# An antibody Fv and its target, swap by swap

The target is a protein listed under the name "DNA, complete genome".

Target sequence: MNWLKGTAAAVGLMVSCVAVADSAAQVELMDNLHQRMLDALQASSVDQVTEVFGDLDRYRPGIRSSANETCFKAYEALGWVLSDLVVQADMEDPLPELKGHQKDYEQKRLACKAGA

Starting Fv, numbered sequentially along each chain: VH: QVQLPESGPRLVKPSETLSLTCSVSGESINYYNSYWTWIRQHPGKGLEWIGNIRDRGYAYYSPSLKTRLTISIDTSKNQFYLRLNSATAADTAVYYCARLQIDFDTEKPEIYGNDVWGQGTTVTVSS VL: DIVMTQSPLSLPVTPGEPASISCRSSQSLVGEKLVSSLDWYLQKPGQSPQLLIYLISNRASGVPDRFSGSGSGTYFTLKISRVEAEDVGVYYCMQNWVLPYTFGQGTKVEIK

Predicted starting complex, target first:
Amino acid sequence: MNWLKGTAAAVGLMVSCVAVADSAAQVELMDNLHQRMLDALQASSVDQVTEVFGDLDRYRPGIRSSANETCFKAYEALGWVLSDLVVQADMEDPLPELKGHQKDYEQKRLACKAGA
Amino acid sequence: QVQLPESGPRLVKPSETLSLTCSVSGESINYYNSYWTWIRQHPGKGLEWIGNIRDRGYAYYSPSLKTRLTISIDTSKNQFYLRLNSATAADTAVYYCARLQIDFDTEKPEIYGNDVWGQGTTVTVSS
Amino acid sequence: DIVMTQSPLSLPVTPGEPASISCRSSQSLVGEKLVSSLDWYLQKPGQSPQLLIYLISNRASGVPDRFSGSGSGTYFTLKISRVEAEDVGVYYCMQNWVLPYTFGQGTKVEIK
């Protein structure tokens, strides 16, 4: 999606570098990363999982420097959820911490969104 | 450089609790892609996985030890712990802490395994 | 529990020659897994174990290319194309496919 390059890479890349500047754009980025992980797991694609984590790490410094504390905490909580989803995909039994981490992330995500 | 020194009493009396600490240096223990692991090795024997923990309240245990075993984590001290109740001579072993690392870095090889180990600490259970 | 059985348990070698160690699991370790694996570890004399191979065939950082892993299903192999004196120690396979994670009993590699 928004990290793609093209004629409008600096402007039309959607939500990449510029989008991490405010809370609404940061929530949209988190939602995008979350959905990309779900898609990667449905496809059983290690490469796509790797790309999501790579982007999570790549955007982290920008989020840290520009986000308020609430949005940065939501971003960190997202990392736990994404990791849990990958582990859960390899397991038959439910991963106990997944529900707790998902609840924590959603609460922090909503707090971040509310500050937009 | 990540280091995982183990510490705790080297001699434990039977029926008492075996308590060990793994101190993590060089990185934060509070990380979603690392599982903090205890492994032991009985004298002259092979390796035995005991359990691991990633997040407070979510430890995983070997079934053979589960009823006596607690693994816990303290992110403020950057440490994780092993507590084995009702120790017997059969618990005499070298105890290792280790990091189970999962790394999705496109510029580096992916790592899925216990990639960093402590030096090991010998615990003897004897009267 | 998945039982991991290594063969041989003792492997005397001559430097410069190849070596091979097998590991058999009591259940298949093959399927659509992203992070679960079959690992190989080396414990040199007097040292802690160190990771050699993860996900069946990937060399850990710093591991020489004379080490290779392969296998599928219930049968896995670690090969050393040209053994060196520094390769002595005990080799363990380990499954982290399902809990509880389990090791093979070890293969002691020694110089003749």

All structures and binding effects here are predicted by computation, and none is measured in a laboratory.

## CDR-H2, CDR-L1 and the edge of the site

Q: Judge the variant with heavy-chain Tyr60 to Thr and light-chain Leu34 to Asn: does binding drop?

A: Yes, predicted binding drops sharply, so the starting design remains the template, the best design so far. There, Tyr60 in CDR-H2 rests on target Pro96 and hydrogen-bonds to target Glu97. Leu34 in CDR-L1 lies against target Val86, with its backbone hydrogen-bonded to target Asp90. The variant cannot be placed reliably on the target. Both swaps remove nonpolar surface, a plausible cost, but this trial cannot separate them.

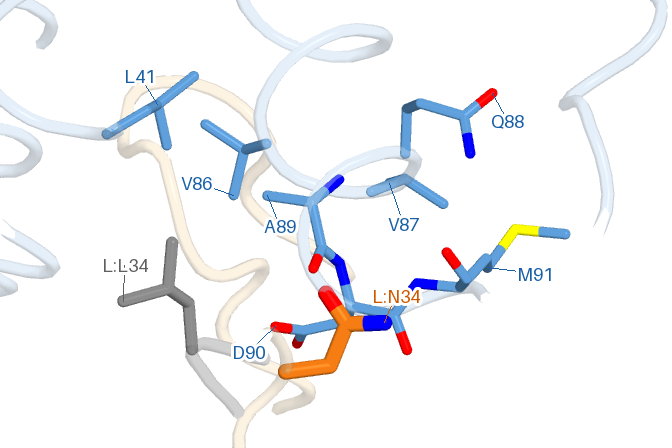
Light-chain Leu34 (gray) to Asn (orange), overlaid on the template's pose, with target residues including Val86 and Asp90 in blue. In every panel, a dashed line is a polar contact in that particular model; only those that persist from model to model count as bonds in the text.

Q: Does binding survive heavy-chain Tyr31 to Phe and heavy-chain Asn114 to Ile intact?

A: Yes, predicted binding is about the same, and the template is kept. Position 31 in CDR-H1 only grazes target Trp80 with either ring, and position 114 in CDR-H3 has no lasting target contact before or after. Heavy-chain Asn33 loses its hydrogen bond to target Ser83, with no evident net cost.

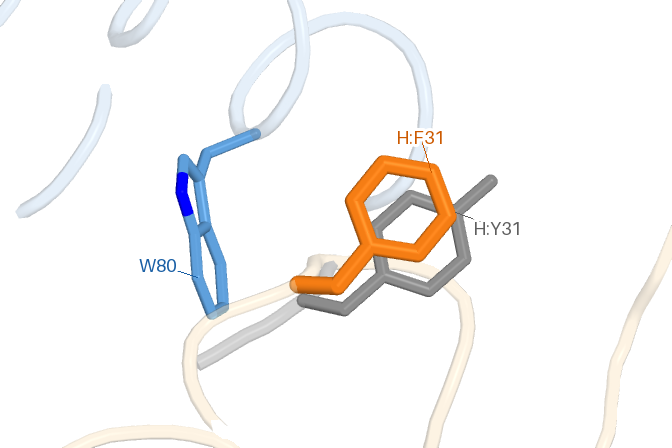
Heavy-chain Tyr31 to Phe, beside target Trp80.

Q: Would heavy-chain Tyr60 to Ile, on its own, be preferred over the template?

A: No, neither is predicted to bind appreciably better, so Tyr60 stays. Isoleucine gives up the contact with target Pro96 and the hydrogen bond to target Glu97, and merely brushes target Leu95. Those tyrosine contacts therefore look dispensable. Suspicion for the first trial shifts toward light-chain Leu34 to Asn, although threonine need not behave like isoleucine.

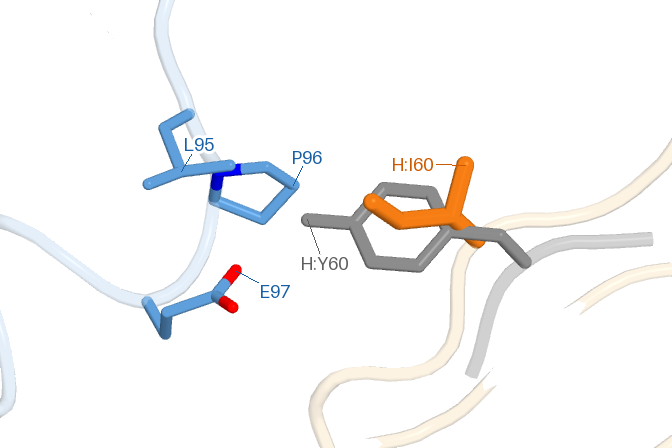
Heavy-chain Tyr60 to Ile, with target Leu95, Pro96 and Glu97.

Q: Suppose the swap is light-chain Val35 to Glu. What happens to binding?

A: Predicted binding decreases greatly, and the swap is discarded. Val35 in CDR-L1 sits against target Asp90 and hydrogen-bonds to it through the backbone, as does its neighbour on either side. The variant has no dependable bound arrangement. A likely reason is that glutamate brings a negative charge into a loop that cradles a negatively charged side chain.

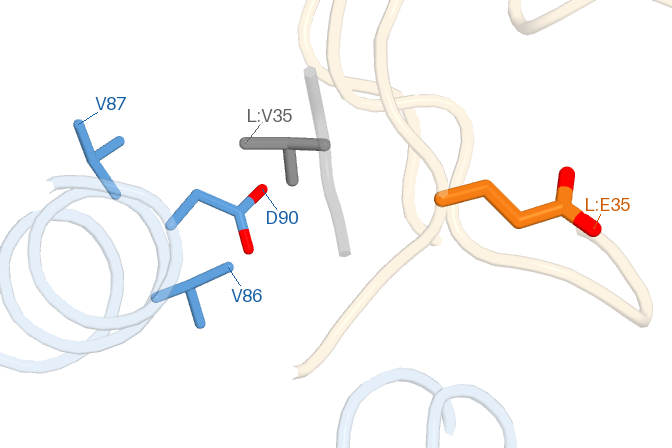
Light-chain Val35 to Glu, overlaid on the template's pose near target Val86, Val87 and Asp90.

## CDR-H3 and CDR-L1

Q: How should heavy-chain Phe104 to Glu rank against the template?

A: Far below it in predicted binding, so Phe104 stays. This CDR-H3 ring nestles against target Val49, Thr50 and Phe53, a largely nonpolar stretch of helix. With glutamate, no convincing complex emerges. The swap probably costs twice: the ring's packing disappears, and a carboxylate would have to shed water to occupy the same patch.

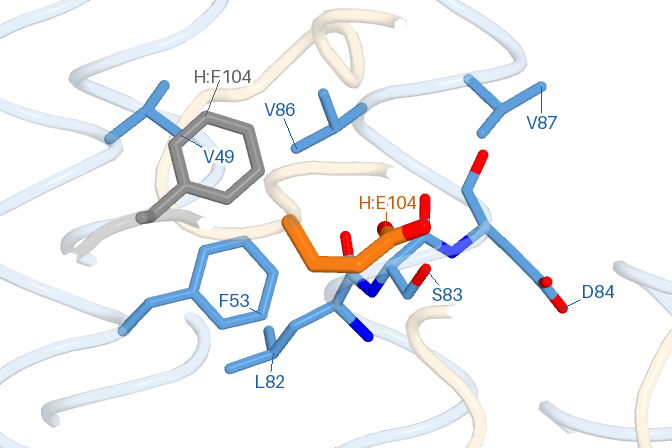
Heavy-chain Phe104 to Glu, overlaid on the template's pose among target residues including Val49, Phe53 and Val86.

Q: Take heavy-chain Ile102 to Leu together with light-chain Glu32 to Lys: is binding increased, decreased or unchanged?

A: Increased, by prediction, and both swaps enter the template. In CDR-H3, Ile102 has no persistent target contact, whereas leucine just reaches target Val87. In CDR-L1, Glu32 skims target Ser44 and Asp90, and lysine skims only Asp90. Turning a negative charge positive near that aspartate could help, since charges interact without close packing. The leucine may also contribute, and neither swap is tested alone.

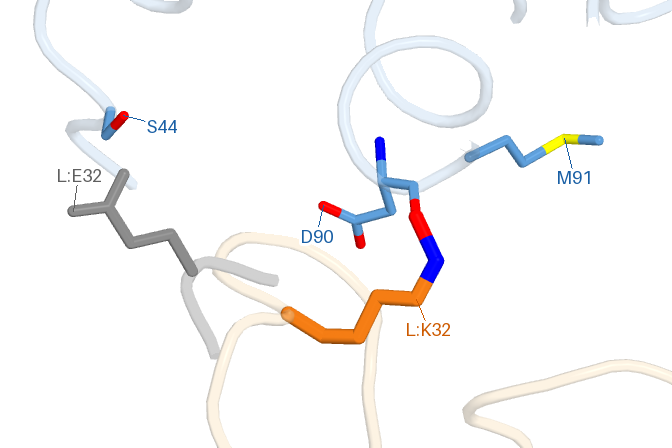
Light-chain Glu32 to Lys, with target Ser44, Asp90 and Met91.

## CDR-H1 and CDR-L1 against the helices

Q: Judge the heavy-chain Tyr32 to Phe variant: does binding drop?

A: No, predicted binding holds roughly steady, and the template keeps tyrosine. Either ring at this CDR-H1 position fits against target Phe53, Leu56, Gly79, Trp80 and Ser83, and the backbone hydrogen bond to Ser83 persists. The ring and backbone appear to do the work, with little help from the hydroxyl.

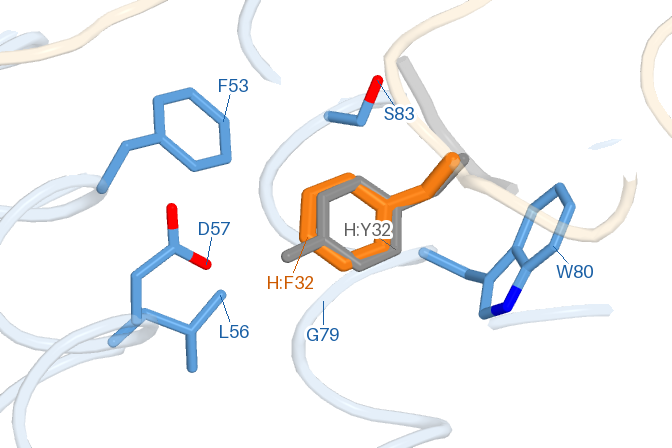
Heavy-chain Tyr32 to Phe, among target residues including Phe53, Leu56, Trp80 and Ser83.

Q: Does binding survive heavy-chain Tyr32 to Trp and light-chain Leu34 to Tyr intact?

A: No, it is predicted to weaken, and neither swap is kept. Tryptophan retains the same target partners as Tyr32. Tyrosine at light-chain 34 keeps leucine's contact with target Val86 and its backbone bond to target Asp90, while spreading onto target Leu41, Val46, Val49, Ala89 and Asp90. Nearby, light-chain Lys33 gains hydrogen bonds to the backbone of target Ser44 and to target Asp90, but light-chain Ser36 loses its backbone bond to Asp90.

A broader footprint is thus no guarantee of improvement. Either larger ring might fit awkwardly, or the lost bond might matter, but the contacts do not settle it.

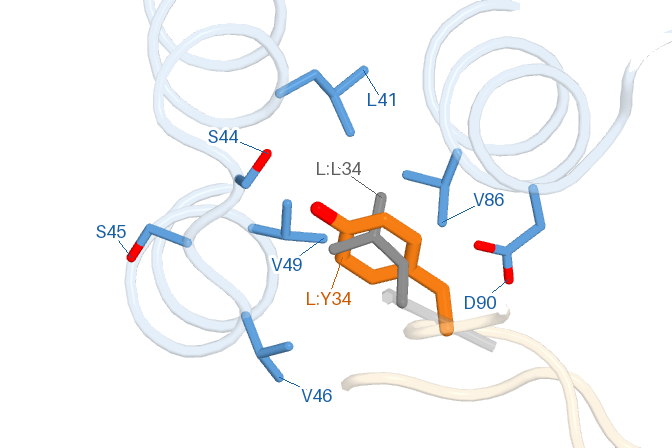
Light-chain Leu34 to Tyr, among target residues including Leu41, Val46, Val86 and Asp90.

## Around target Glu97, Thr50 and Asp90

Q: Would a variant with heavy-chain Asp55 to Tyr and heavy-chain Tyr60 to Arg be preferred over the template?

A: No, the template is predicted to bind better and is retained. Asp55 in CDR-H2 lies against target Trp80 and His101 and hydrogen-bonds to the histidine, while tyrosine keeps only Trp80. Arginine at 60 trades the contacts with target Pro96 and Glu97 for a faint touch on target Leu95. Heavy-chain Arg56 picks up contact with Trp80 and a backbone bond to His101, evidently too little to compensate. Since isoleucine at 60 sheds the same contacts harmlessly, the cost may come from losing Asp55 or from arginine itself.

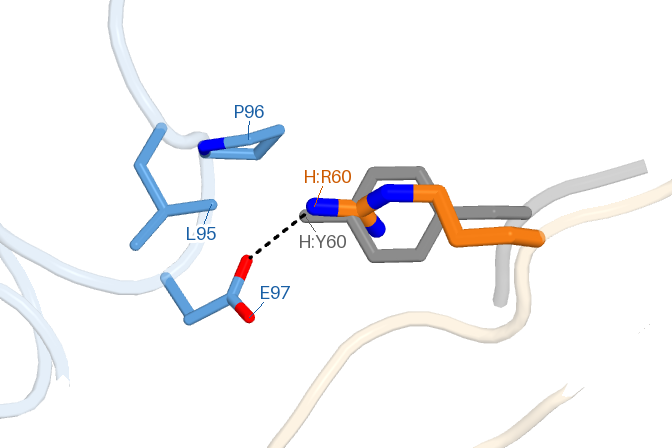
Heavy-chain Tyr60 to Arg, with target Leu95, Pro96 and Glu97.

Q: Suppose heavy-chain Thr106 to Ser comes with light-chain Lys33 to Asn. What happens to binding?

A: Computed binding decreases, and the template stands. Position 106 in CDR-H3 has only glancing contact with target Thr50 either way. Asparagine at light-chain 33 sits more closely against target Asp90 than lysine does in this template, but light-chain Ser36 again loses its backbone bond to that aspartate. This loss, or the removal of a positive charge nearby, could explain the decline, though the serine swap cannot be excluded.

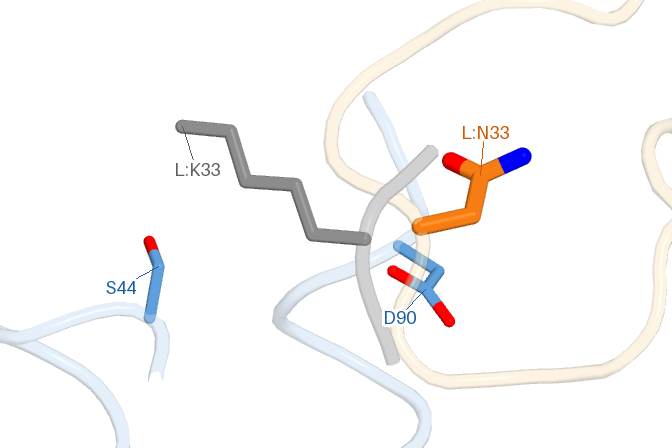
Light-chain Lys33 to Asn, with target Ser44 and Asp90.

Q: How should heavy-chain Tyr35 to Phe rank against the template?

A: Above it in predicted binding, and this variant becomes the template. Tyr35 in CDR-H1 lightly touches target Val87 and Glu97, and phenylalanine keeps only the touch on Val87. Elsewhere, heavy-chain Glu110 loses a hydrogen bond to target Thr50, and light-chain Leu34 comes off target Val86. The gain belongs to this single swap, yet the contacts do not explain it. Perhaps the hydroxyl is partly buried without a good partner.

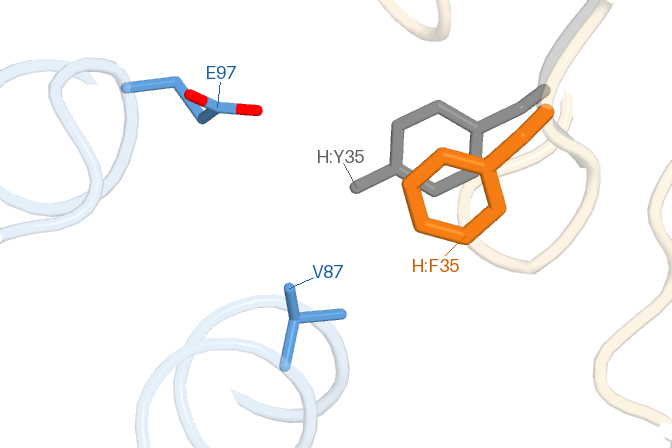
Heavy-chain Tyr35 to Phe, with target Val87 and Glu97.

## CDR-H2 with CDR-H1 and CDR-L1

Q: Classify heavy-chain Arg54 to Asn: is binding increased, decreased or unchanged?

A: Greatly decreased in the prediction, so Arg54 stays. This CDR-H2 arginine leans on target Trp80, hydrogen-bonds to target Ser83 and forms salt bridges with target Asp84 and Glu97. The variant finds no trustworthy position on the target. Asparagine is short and neutral, so it presumably can neither span these partners nor balance the two acids.

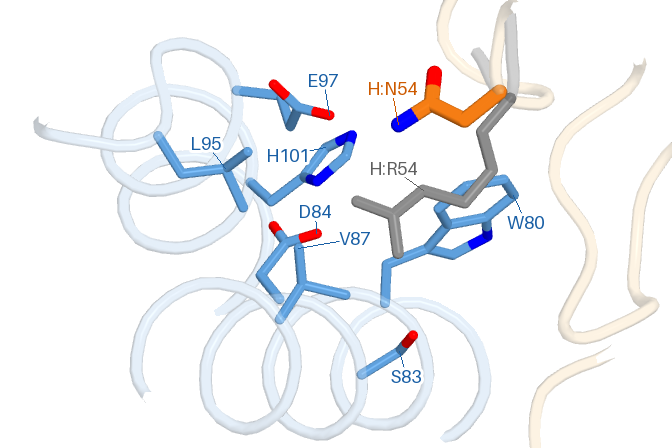
Heavy-chain Arg54 to Asn, overlaid on the template's pose among target residues including Trp80, Ser83, Asp84 and Glu97.

Q: Judge heavy-chain Tyr32 to Asn combined with heavy-chain Tyr58 to His: does binding drop?

A: Yes, modelled binding drops steeply, and both swaps are discarded. In the template, Tyr32 occupies the patch around target Phe53 and Trp80, while Tyr58 in CDR-H2 covers target Pro96 and Glu97. The variant's placement is too uncertain to assign contacts. Phenylalanine is tolerated at heavy-chain 32, so losing the ring is a reasonable suspect, but histidine at 58 may share the blame.

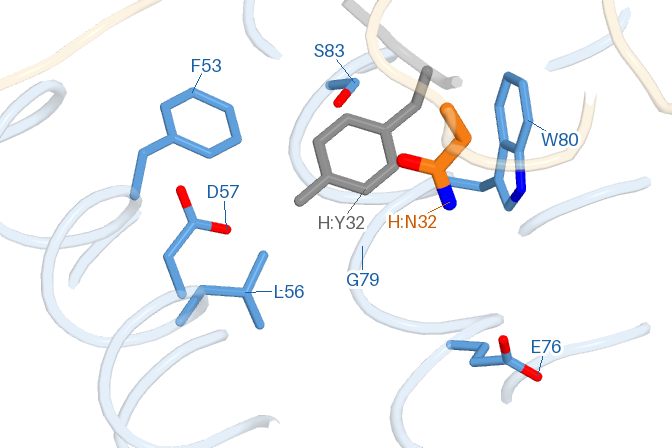
Heavy-chain Tyr32 to Asn, with target residues including Phe53, Leu56, Trp80 and Ser83.

Q: Does binding survive heavy-chain Tyr58 to Lys and light-chain Leu34 to Asn intact?

A: No, it is predicted to weaken severely, and the template is unchanged. Tyr58 rests on target Pro96 and Glu97. Leu34 now lies against target Ser44 and Val46, its backbone still bonded to target Asp90. No reliable complex is modelled for the variant. Both trials containing Leu34 to Asn fare very poorly, as do both that replace Tyr58. Packing at each site may matter, but neither position is ever changed alone.

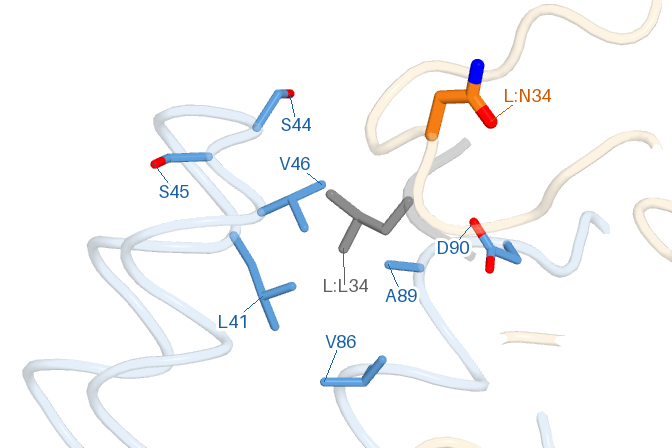
Light-chain Leu34 to Asn, with target residues including Ser44, Val46, Val86 and Asp90.

## The whole interface

The best design carries heavy-chain Tyr35 to Phe, heavy-chain Ile102 to Leu and light-chain Glu32 to Lys. It is predicted to bind far better than the starting design, with moderate confidence in the modelled interface.

Final sequence: VH: QVQLPESGPRLVKPSETLSLTCSVSGESINYYNSFWTWIRQHPGKGLEWIGNIRDRGYAYYSPSLKTRLTISIDTSKNQFYLRLNSATAADTAVYYCARLQLDFDTEKPEIYGNDVWGQGTTVTVSS VL: DIVMTQSPLSLPVTPGEPASISCRSSQSLVGKKLVSSLDWYLQKPGQSPQLLIYLISNRASGVPDRFSGSGSGTYFTLKISRVEAEDVGVYYCMQNWVLPYTFGQGTKVEIK

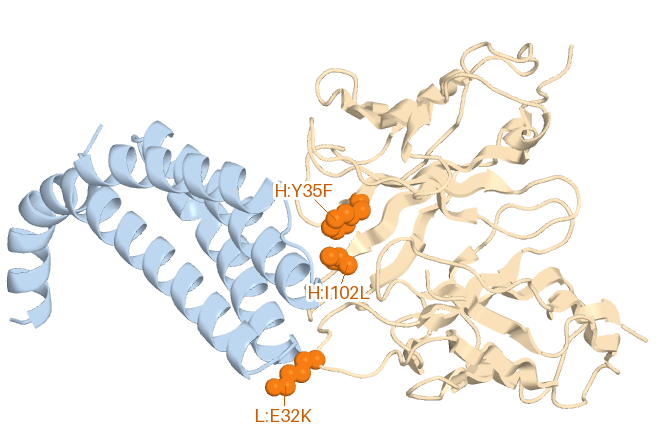
The final complex, with the target pale blue, the binder pale orange and the side chains that differ from the start as orange spheres.

The predictions most clearly favor two heavy-chain anchors: arginine at 54, bridging target Asp84 and Glu97, and a nonpolar ring at 104 against target Val49 and Phe53. They also favor tyrosine or phenylalanine at heavy-chain 32 and, on the evidence of paired swaps only, keeping heavy-chain Asp55 and Tyr58. Heavy-chain 60 accepts isoleucine as well as tyrosine.

In the light chain, they favor a backbone at positions 34 to 36 that hydrogen-bonds to target Asp90, with valine at 35 and, less certainly, leucine at 34 and lysines at 32 and 33. The predicted gains arise at lightly contacting positions, through phenylalanine at heavy-chain 35 and the pairing of heavy-chain Leu102 with light-chain Lys32.

The predictions argue against glutamate at heavy-chain 104 or light-chain 35, and against a short, neutral replacement for heavy-chain Arg54. More tentatively, they disfavor small polar or bulkier side chains at heavy-chain 32 and light-chain 34.